The starting design is a 125-residue nanobody modelled against a NUDIX family hydrolase from Bacillota. Every structure and outcome here comes from computation, with no assay behind it.

Target sequence: MHDLTQKTRKKDIIFEGQILRVRKDEAEMPDGQIVEREVVEHPGGVGIALENEDGKFFLVRQWRYAQEQETLEFPAGKKEKGEDPLMTAMREIVEETGYEGCDWKYLGSMMPTPAYDTEVIELYYARKGAFRGQHLDSDEDLDVAAYSLEELTDAVLAGKLRDAKTMYLTLLLRELRARGEI

Starting nanobody: QVQLQESGGGLVQAGGSLRLSCAASGGTISNYDIGWFRQAPGKEREFVAASYARGDYTYYADSVRGRFTISRDNAKNTVYLEMNSLKPEDTAVYYCAAADVRRVDLDPRTGYDFWGQGTQVTVSS

Predicted structure:
Amino acid sequence: MHDLTQKTRKKDIIFEGQILRVRKDEAEMPDGQIVEREVVEHPGGVGIALENEDGKFFLVRQWRYAQEQETLEFPAGKKEKGEDPLMTAMREIVEETGYEGCDWKYLGSMMPTPAYDTEVIELYYARKGAFRGQHLDSDEDLDVAAYSLEELTDAVLAGKLRDAKTMYLTLLLRELRARGEI
Amino acid sequence: QVQLQESGGGLVQAGGSLRLSCAASGGTISNYDIGWFRQAPGKEREFVAASYARGDYTYYADSVRGRFTISRDNAKNTVYLEMNSLKPEDTAVYYCAAADVRRVDLDPRTGYDFWGQGTQVTVSS
């Protein structure tokens, strides 16, 4: 099995925004060929499966500007500089749902778009804790509702849930529940 | 704004068949989930069937499953409800309704913002 490493020979930053940085790199293929690679840099974030006492999970409905439509997603947020992902998750779940999480469990990470985007999402499970009140940023507007795992699974199969982390978490949680791991 | 017009209702004997049409204008049905509902005199409007625009998925109320079929013809911008093995209890005004796919609602029975005027279906014994 040969080494598939492509070596970066030049990085060229073509856009630098508040969230994203876009590069056009020159990369060397294993055979020495030089190719151009477009890379979107993203700081990464967290996704949180918060379960209430009825066994339902909180999801957020919001407008995704780039997709020009509403989505229904597990709560998520970007990491701040130097922040441990678990601290990000604990902060974001209160901000978006108003509830603290407890009995946190790390579920692994995912790469939603590895072909060109550096984003990595760290995934967590928690049980619903105390209500602290929702505190959305001034440019955020979202609705929160709780759904059973069966409802979410059916929604994935019906094409109604199309956000990658939400589709993945739904099916992962179903499997973990079947194995008694949550 | 999408506008919906039902047609194809009428009087039919029990065991018979009808096909209802829901013609859309002012919008294309590929941008809408389409539902069929019905309302008998003195009763609440009830869900019959739904066709999702994305994923080619259909849902049916238990009372009509196996007897009714919902389908789409994008070229004619029309959704159909094929009703077979009709029973007197299917007697109702039938409405089609549309939900914009850019809005998300996981319940196939809710979230419909645009409604037709209805077509009467009467099933005699």

Numbering runs sequentially along each chain, with no antibody scheme. The nanobody's CDR3 lies along a target strand, where R102 and V104 make backbone hydrogen bonds with target E70 and R103 forms a salt bridge to it. Binder V104 also rests against target R61, T71 and L72, while binder L106 meets target L72, Y147 and A155.

In CDR2, Y52 and Y57 cover target A158 on a helix, and R54 hydrogen bonds to target Q69 while lying near the like-charged target R162. CDR1 supplies a salt bridge from D33 to target K160. Each mutant is built from and compared with the working design, the best one so far.

## Mutant 1: positions 55 and 104

Replacing G with A at position 55 and V with W at position 104 gives a large predicted loss. Binder G55 only grazed target A158, whereas V104 sat against target R61 and the E70 to L72 strand. The mutant has no reliable placement, so neither replacement can be singled out.

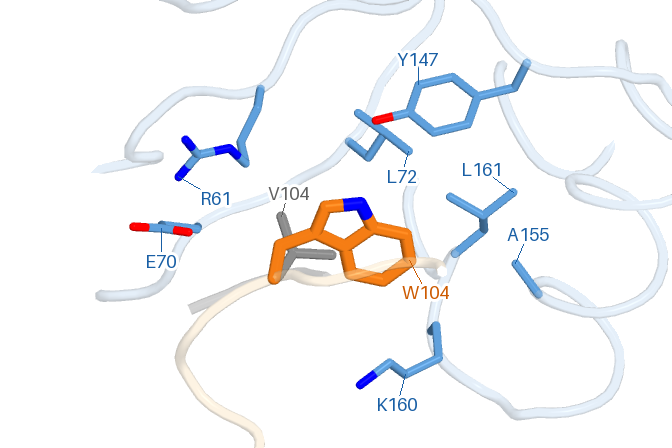
V to W at position 104 near target R61, E70 and L72, with the old side chain gray, the new one orange and target residues blue. These views use one predicted model apiece and draw its polar contacts as dashes; the text follows the consensus of the predictions, so the two can differ.

## Mutant 2: positions 52 and 57

With Y to W at position 52 and Y to D at position 57, the nanobody is expected to be a much weaker binder. Both tyrosines lay against target A158, and no dependable complex emerges without them. One ring grows while the other gives way to a short acid, which may cover that nonpolar spot poorly.

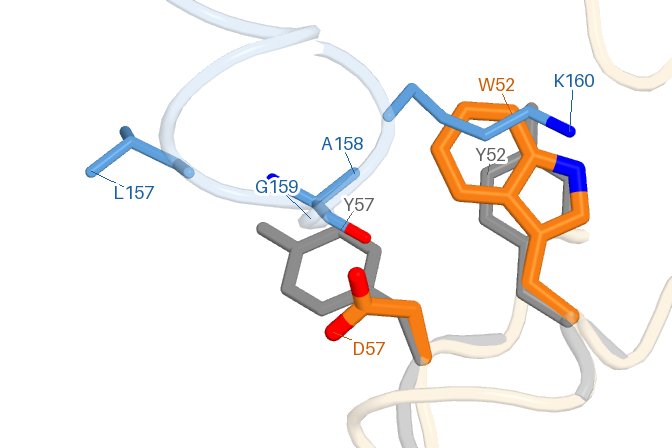
Y to W at 52 and Y to D at 57, overlaid on the earlier pose by target L157 to K160.

## Mutant 3: positions 52 and 57

Y to E at position 52 and Y to V at position 57 bring a steep predicted loss. Glutamate could in principle pair with target K160, which Y52 touched, but the model finds no convincing pose. Neither new side chain offers a ring's broad face.

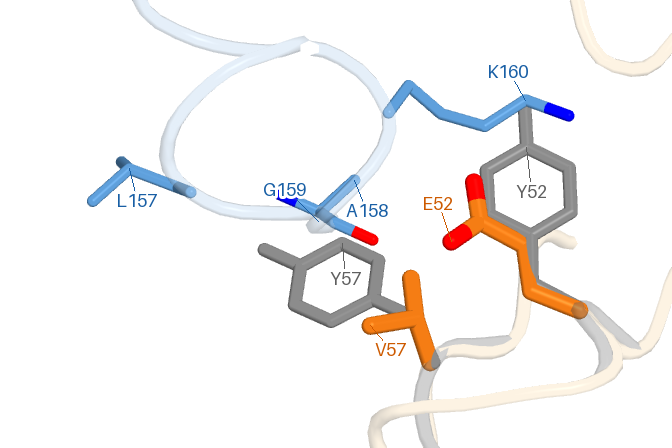
Y to E at 52 and Y to V at 57, set on the earlier pose by target A158 and K160.

## Mutant 4: positions 52 and 57

Next come Y to H at position 52 and Y to Q at position 57, and the predicted loss is large. The placement becomes uncertain. Both residues can hydrogen bond, but the methyl group of target A158 cannot, so the tyrosines' nonpolar surface may be what is missed.

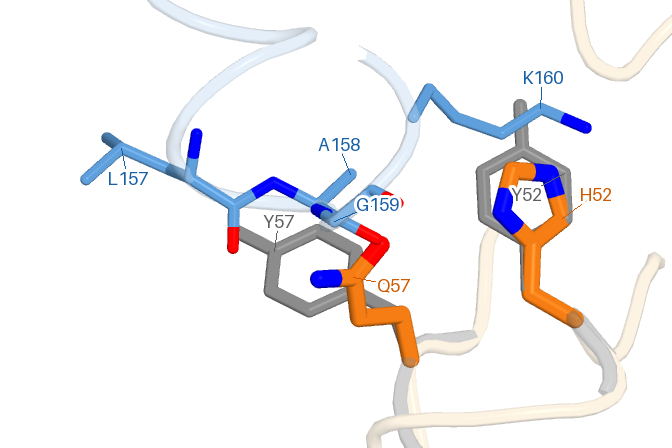
Y to H at 52 and Y to Q at 57, superimposed on the earlier pose near target A158 and K160.

## Mutant 5: positions 52 and 104

A far weaker binder is expected from Y to F at position 52 with V to H at position 104. Phenylalanine keeps the ring that met target A158 and K160, while histidine brings polar atoms toward target L72. Without a trustworthy pose, the missing hydroxyl and the histidine both remain suspects.

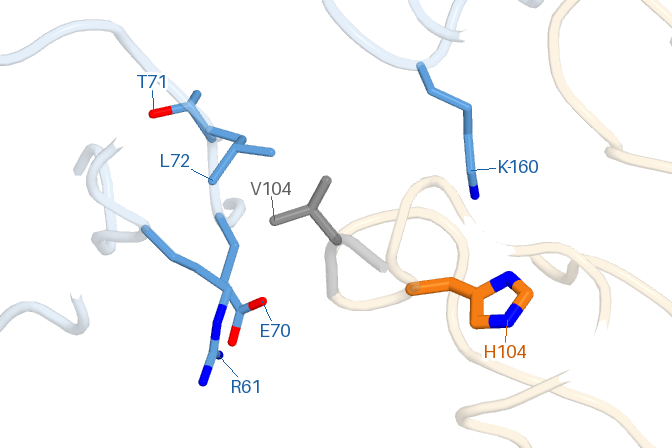
V to H at 104, laid on the earlier pose among target R61, E70, T71 and L72.

## Mutant 6: positions 54 and 57

R to M at position 54 and Y to R at position 57 produce a major predicted loss, with no settled pose. Methionine removes a positive charge near target R162, but cannot reproduce arginine's hydrogen bond to target Q69. Position 57 meanwhile trades its ring on target A158 for a flexible, charged chain.

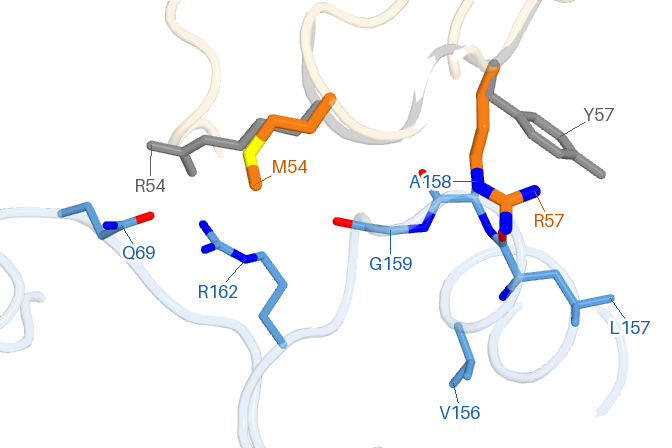
R to M at 54 and Y to R at 57, placed on the earlier pose near target Q69, A158 and R162.

## Mutant 7: positions 33 and 59

After D to M at position 33 and Y to H at position 59, the nanobody is expected to bind far more weakly. Its position on the target is unresolved. Binder Y59 only brushed target D154 and A158, so the likelier cause is giving up D33's salt bridge to target K160.

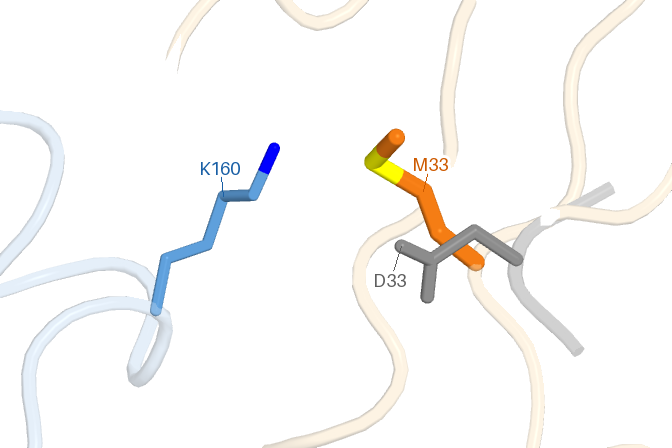
D to M at 33, shown with target K160.

## Mutant 8: positions 52 and 104

Pairing Y to Q at position 52 with V to H at position 104 leads to a heavy predicted loss. Polar residues replace both the ring on target A158 and the valine beside target L72, and no clear binding mode remains. Since mutant 5 shares the histidine, this says little about glutamine alone.

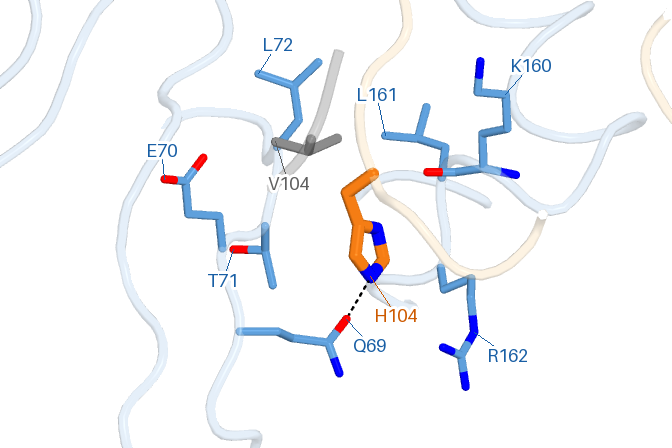
V to H at 104, with target Q69 to L72 and K160 to R162.

## Mutant 9: positions 33 and 105

D to G at position 33 and D to T at position 105 make what is expected to be a much weaker binder. D33 paired with target K160, and D105 lay at the edge of contact with it. Removing both acids may leave that lysine without a partner, though the structure is too uncertain to tell.

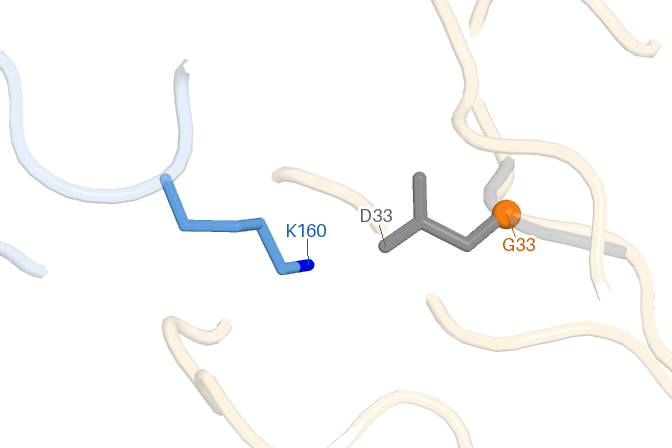
D to G at 33, overlaid on the earlier pose beside target K160.

## Mutant 10: positions 33 and 54

A large predicted loss follows D to S at position 33 and R to S at position 54. Serine lacks the charge to pair with target K160 and probably the reach to meet target Q69. No credible pose appears, and the working design is still the starting one.

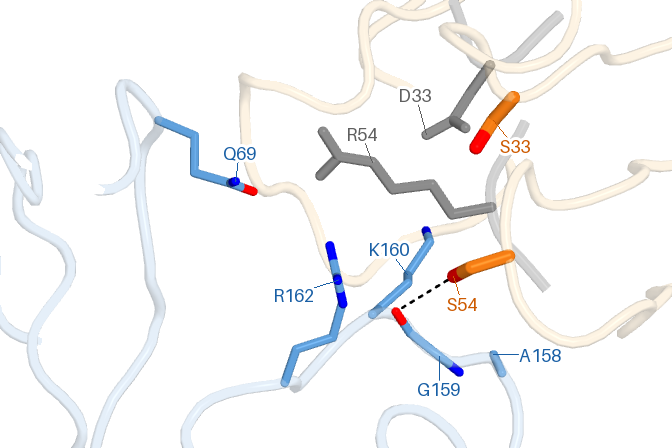
D to S at 33 and R to S at 54, with target Q69, K160 and R162.

## Mutant 11: positions 55 and 106

Replacing G with A at position 55 and L with I at position 106 gives a predicted gain. A55 presses on target A158, which glycine hardly reached. I106 keeps leucine's contacts with target L72, Y147 and A155 and adds E151, while binder Y57 picks up target L157.

An extra methyl and a shifted branch seem to improve the fit along the helix, though their shares cannot be separated. Both carry forward into the working design.

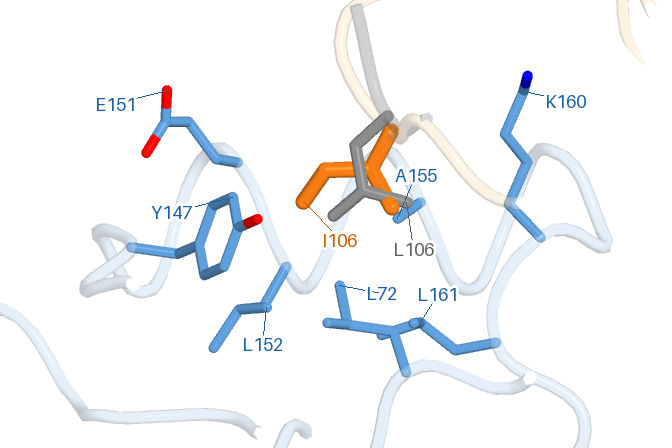
L to I at 106, among target L72, Y147, E151 and A155.

## Mutant 12: positions 54 and 103

With R to G at position 54 and R to F at position 103, a weaker binder is expected. G54 loses the contacts with target Q69 and R162 and only skims A158. F103 lies against target W63 and E70 but cannot form arginine's salt bridge, and binder I106 slips off target E151. Relieving like-charge pairings with target R61 and R162 apparently does not repay those losses.

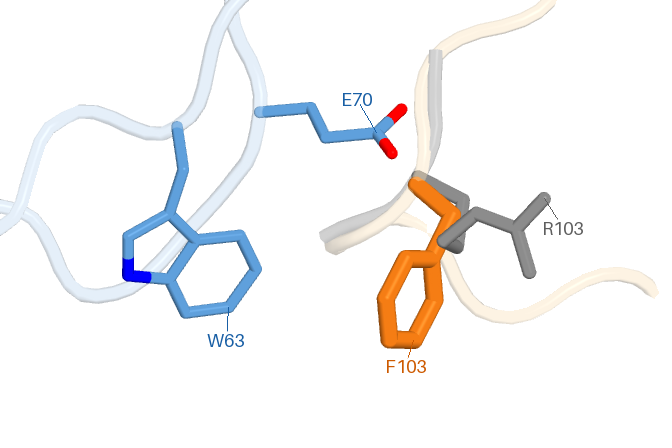
R to F at 103, beside target W63 and E70.

## Mutant 13: positions 28 and 102

T to S at position 28 and R to N at position 102 yield a predicted gain. Position 28 has no lasting target contact either way. N102 only grazes target Q69 and E70, giving up arginine's backbone hydrogen bond. Binder R54 loses its bond to target Q69, and R103 eases away from target R61 and E70.

In exchange, binder V101 and R103 form backbone hydrogen bonds with target K160, and Y57 bonds to target D154. The shorter residue at 102 may let CDR3 resettle, though it is not tested alone. This becomes the working design.

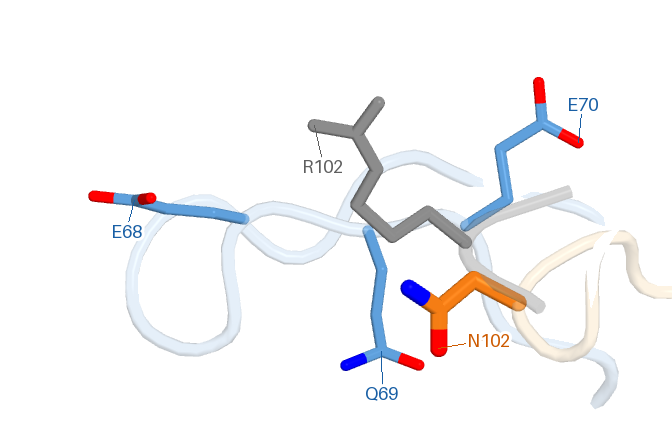
R to N at 102, next to target E68, Q69 and E70.

## Mutant 14: positions 99 and 106

A to K at position 99 and I to L at position 106 result in a predicted loss. Leucine retains target L72, Y147 and A155 but drops E151. Position 99 makes no sustained target contact before or after, although a long, charged lysine could disturb CDR3 indirectly. Either replacement may be responsible.

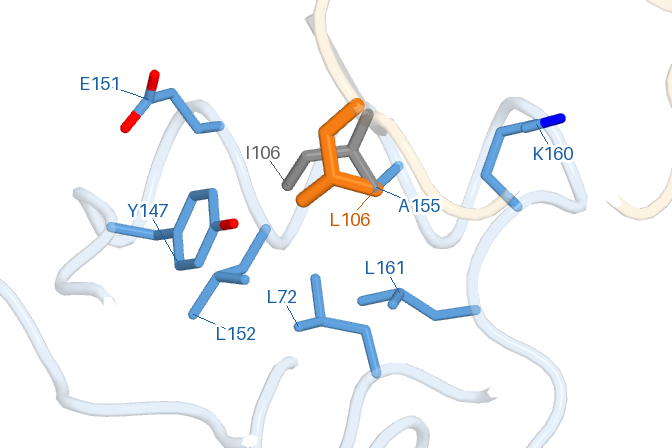
I to L at 106, with target L72, Y147, E151 and A155.

## Mutant 15: positions 99 and 104

The mutant with A to S at position 99 and V to W at position 104 is expected to be a stronger binder. S99 stays out of steady contact. Valine was touching target R61, E70 and T71; tryptophan trades T71 for L72 and hydrogen bonds to E70. Binder N102 settles against target Q69, and I106 exchanges target E151 for L161.

A broad ring with a hydrogen bond donor plausibly suits this mixed polar and nonpolar surface. Yet W104 was also in mutant 1, so its value may depend on the surrounding residues. Both replacements join the working design.

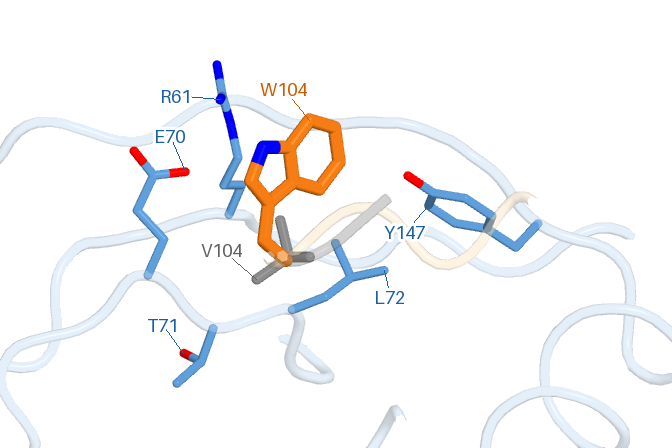
V to W at 104, against target R61, E70, T71 and L72.

## Mutant 16: positions 33 and 106

D to E at position 33 with I to R at position 106 causes a large predicted loss and leaves the pose in doubt. Glutamate keeps the charge that paired with target K160 but lengthens its reach. Arginine brings charge to the mostly nonpolar patch of target L72, Y147, A155 and L161, perhaps the more disruptive change.

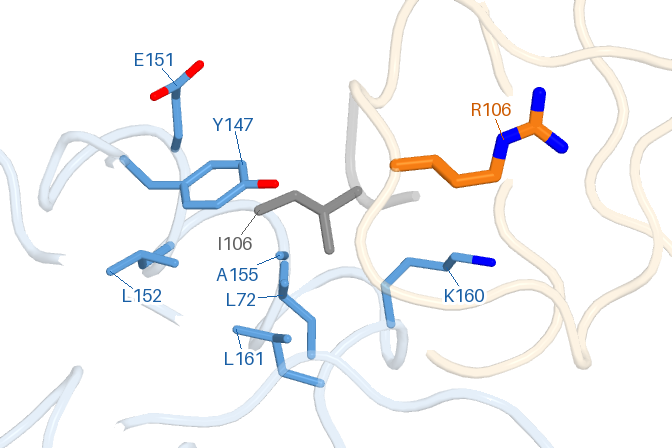
I to R at 106, set on the earlier pose among target L72, Y147, A155 and L161.

## Mutant 17: positions 55 and 106

A to G at position 55 and I to L at position 106 give a sharp predicted loss, with no reliable complex. This removes the methyl on target A158 and reshapes the side chain against target L72 and L161. The starting design held its pose with these same residues, so the old contacts do not explain the size of the drop.

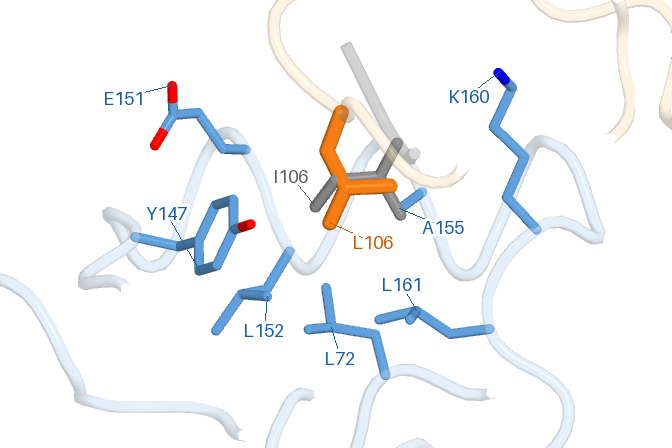
I to L at 106, near target L72, Y147, A155 and L161.

## The final design and the target's preferences

The best design overall is mutant 15, expected to be a far stronger binder than the start, with a confidently modelled interface. It carries S28, A55, S99, N102, W104 and I106.

Final nanobody: QVQLQESGGGLVQAGGSLRLSCAASGGSISNYDIGWFRQAPGKEREFVAASYARADYTYYADSVRGRFTISRDNAKNTVYLEMNSLKPEDTAVYYCAASDVNRWDIDPRTGYDFWGQGTQVTVSS

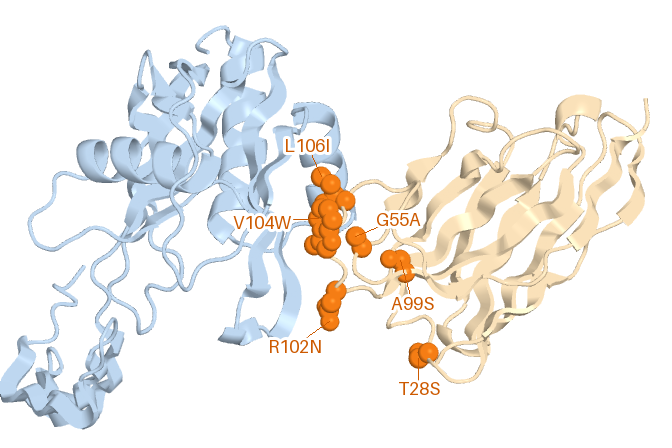
The final complex, with the target pale blue, the binder pale orange and side chains that differ from the start as orange spheres.

Every mutant changes two positions, so individual preferences are inferences. The predictions favor nonpolar cover for the target helix: binder Y52, A55 and Y57 around target A158, with Y57 also bonding to target D154. They favor isoleucine at 106 against target L72, Y147, A155 and L161 and, in the final setting, tryptophan at 104 beside target R61, E70 and L72.

Target K160 is the polar anchor, taking a salt bridge from binder D33 and backbone hydrogen bonds from V101 and R103. A short polar residue at 102 accompanies that arrangement. Arginine at 54 and 103 seems worth keeping, even with positive target residues nearby.

The predictions argue against replacing D33 or either tyrosine at 52 and 57, against histidine at 104, and against arginine or a return to leucine at 106.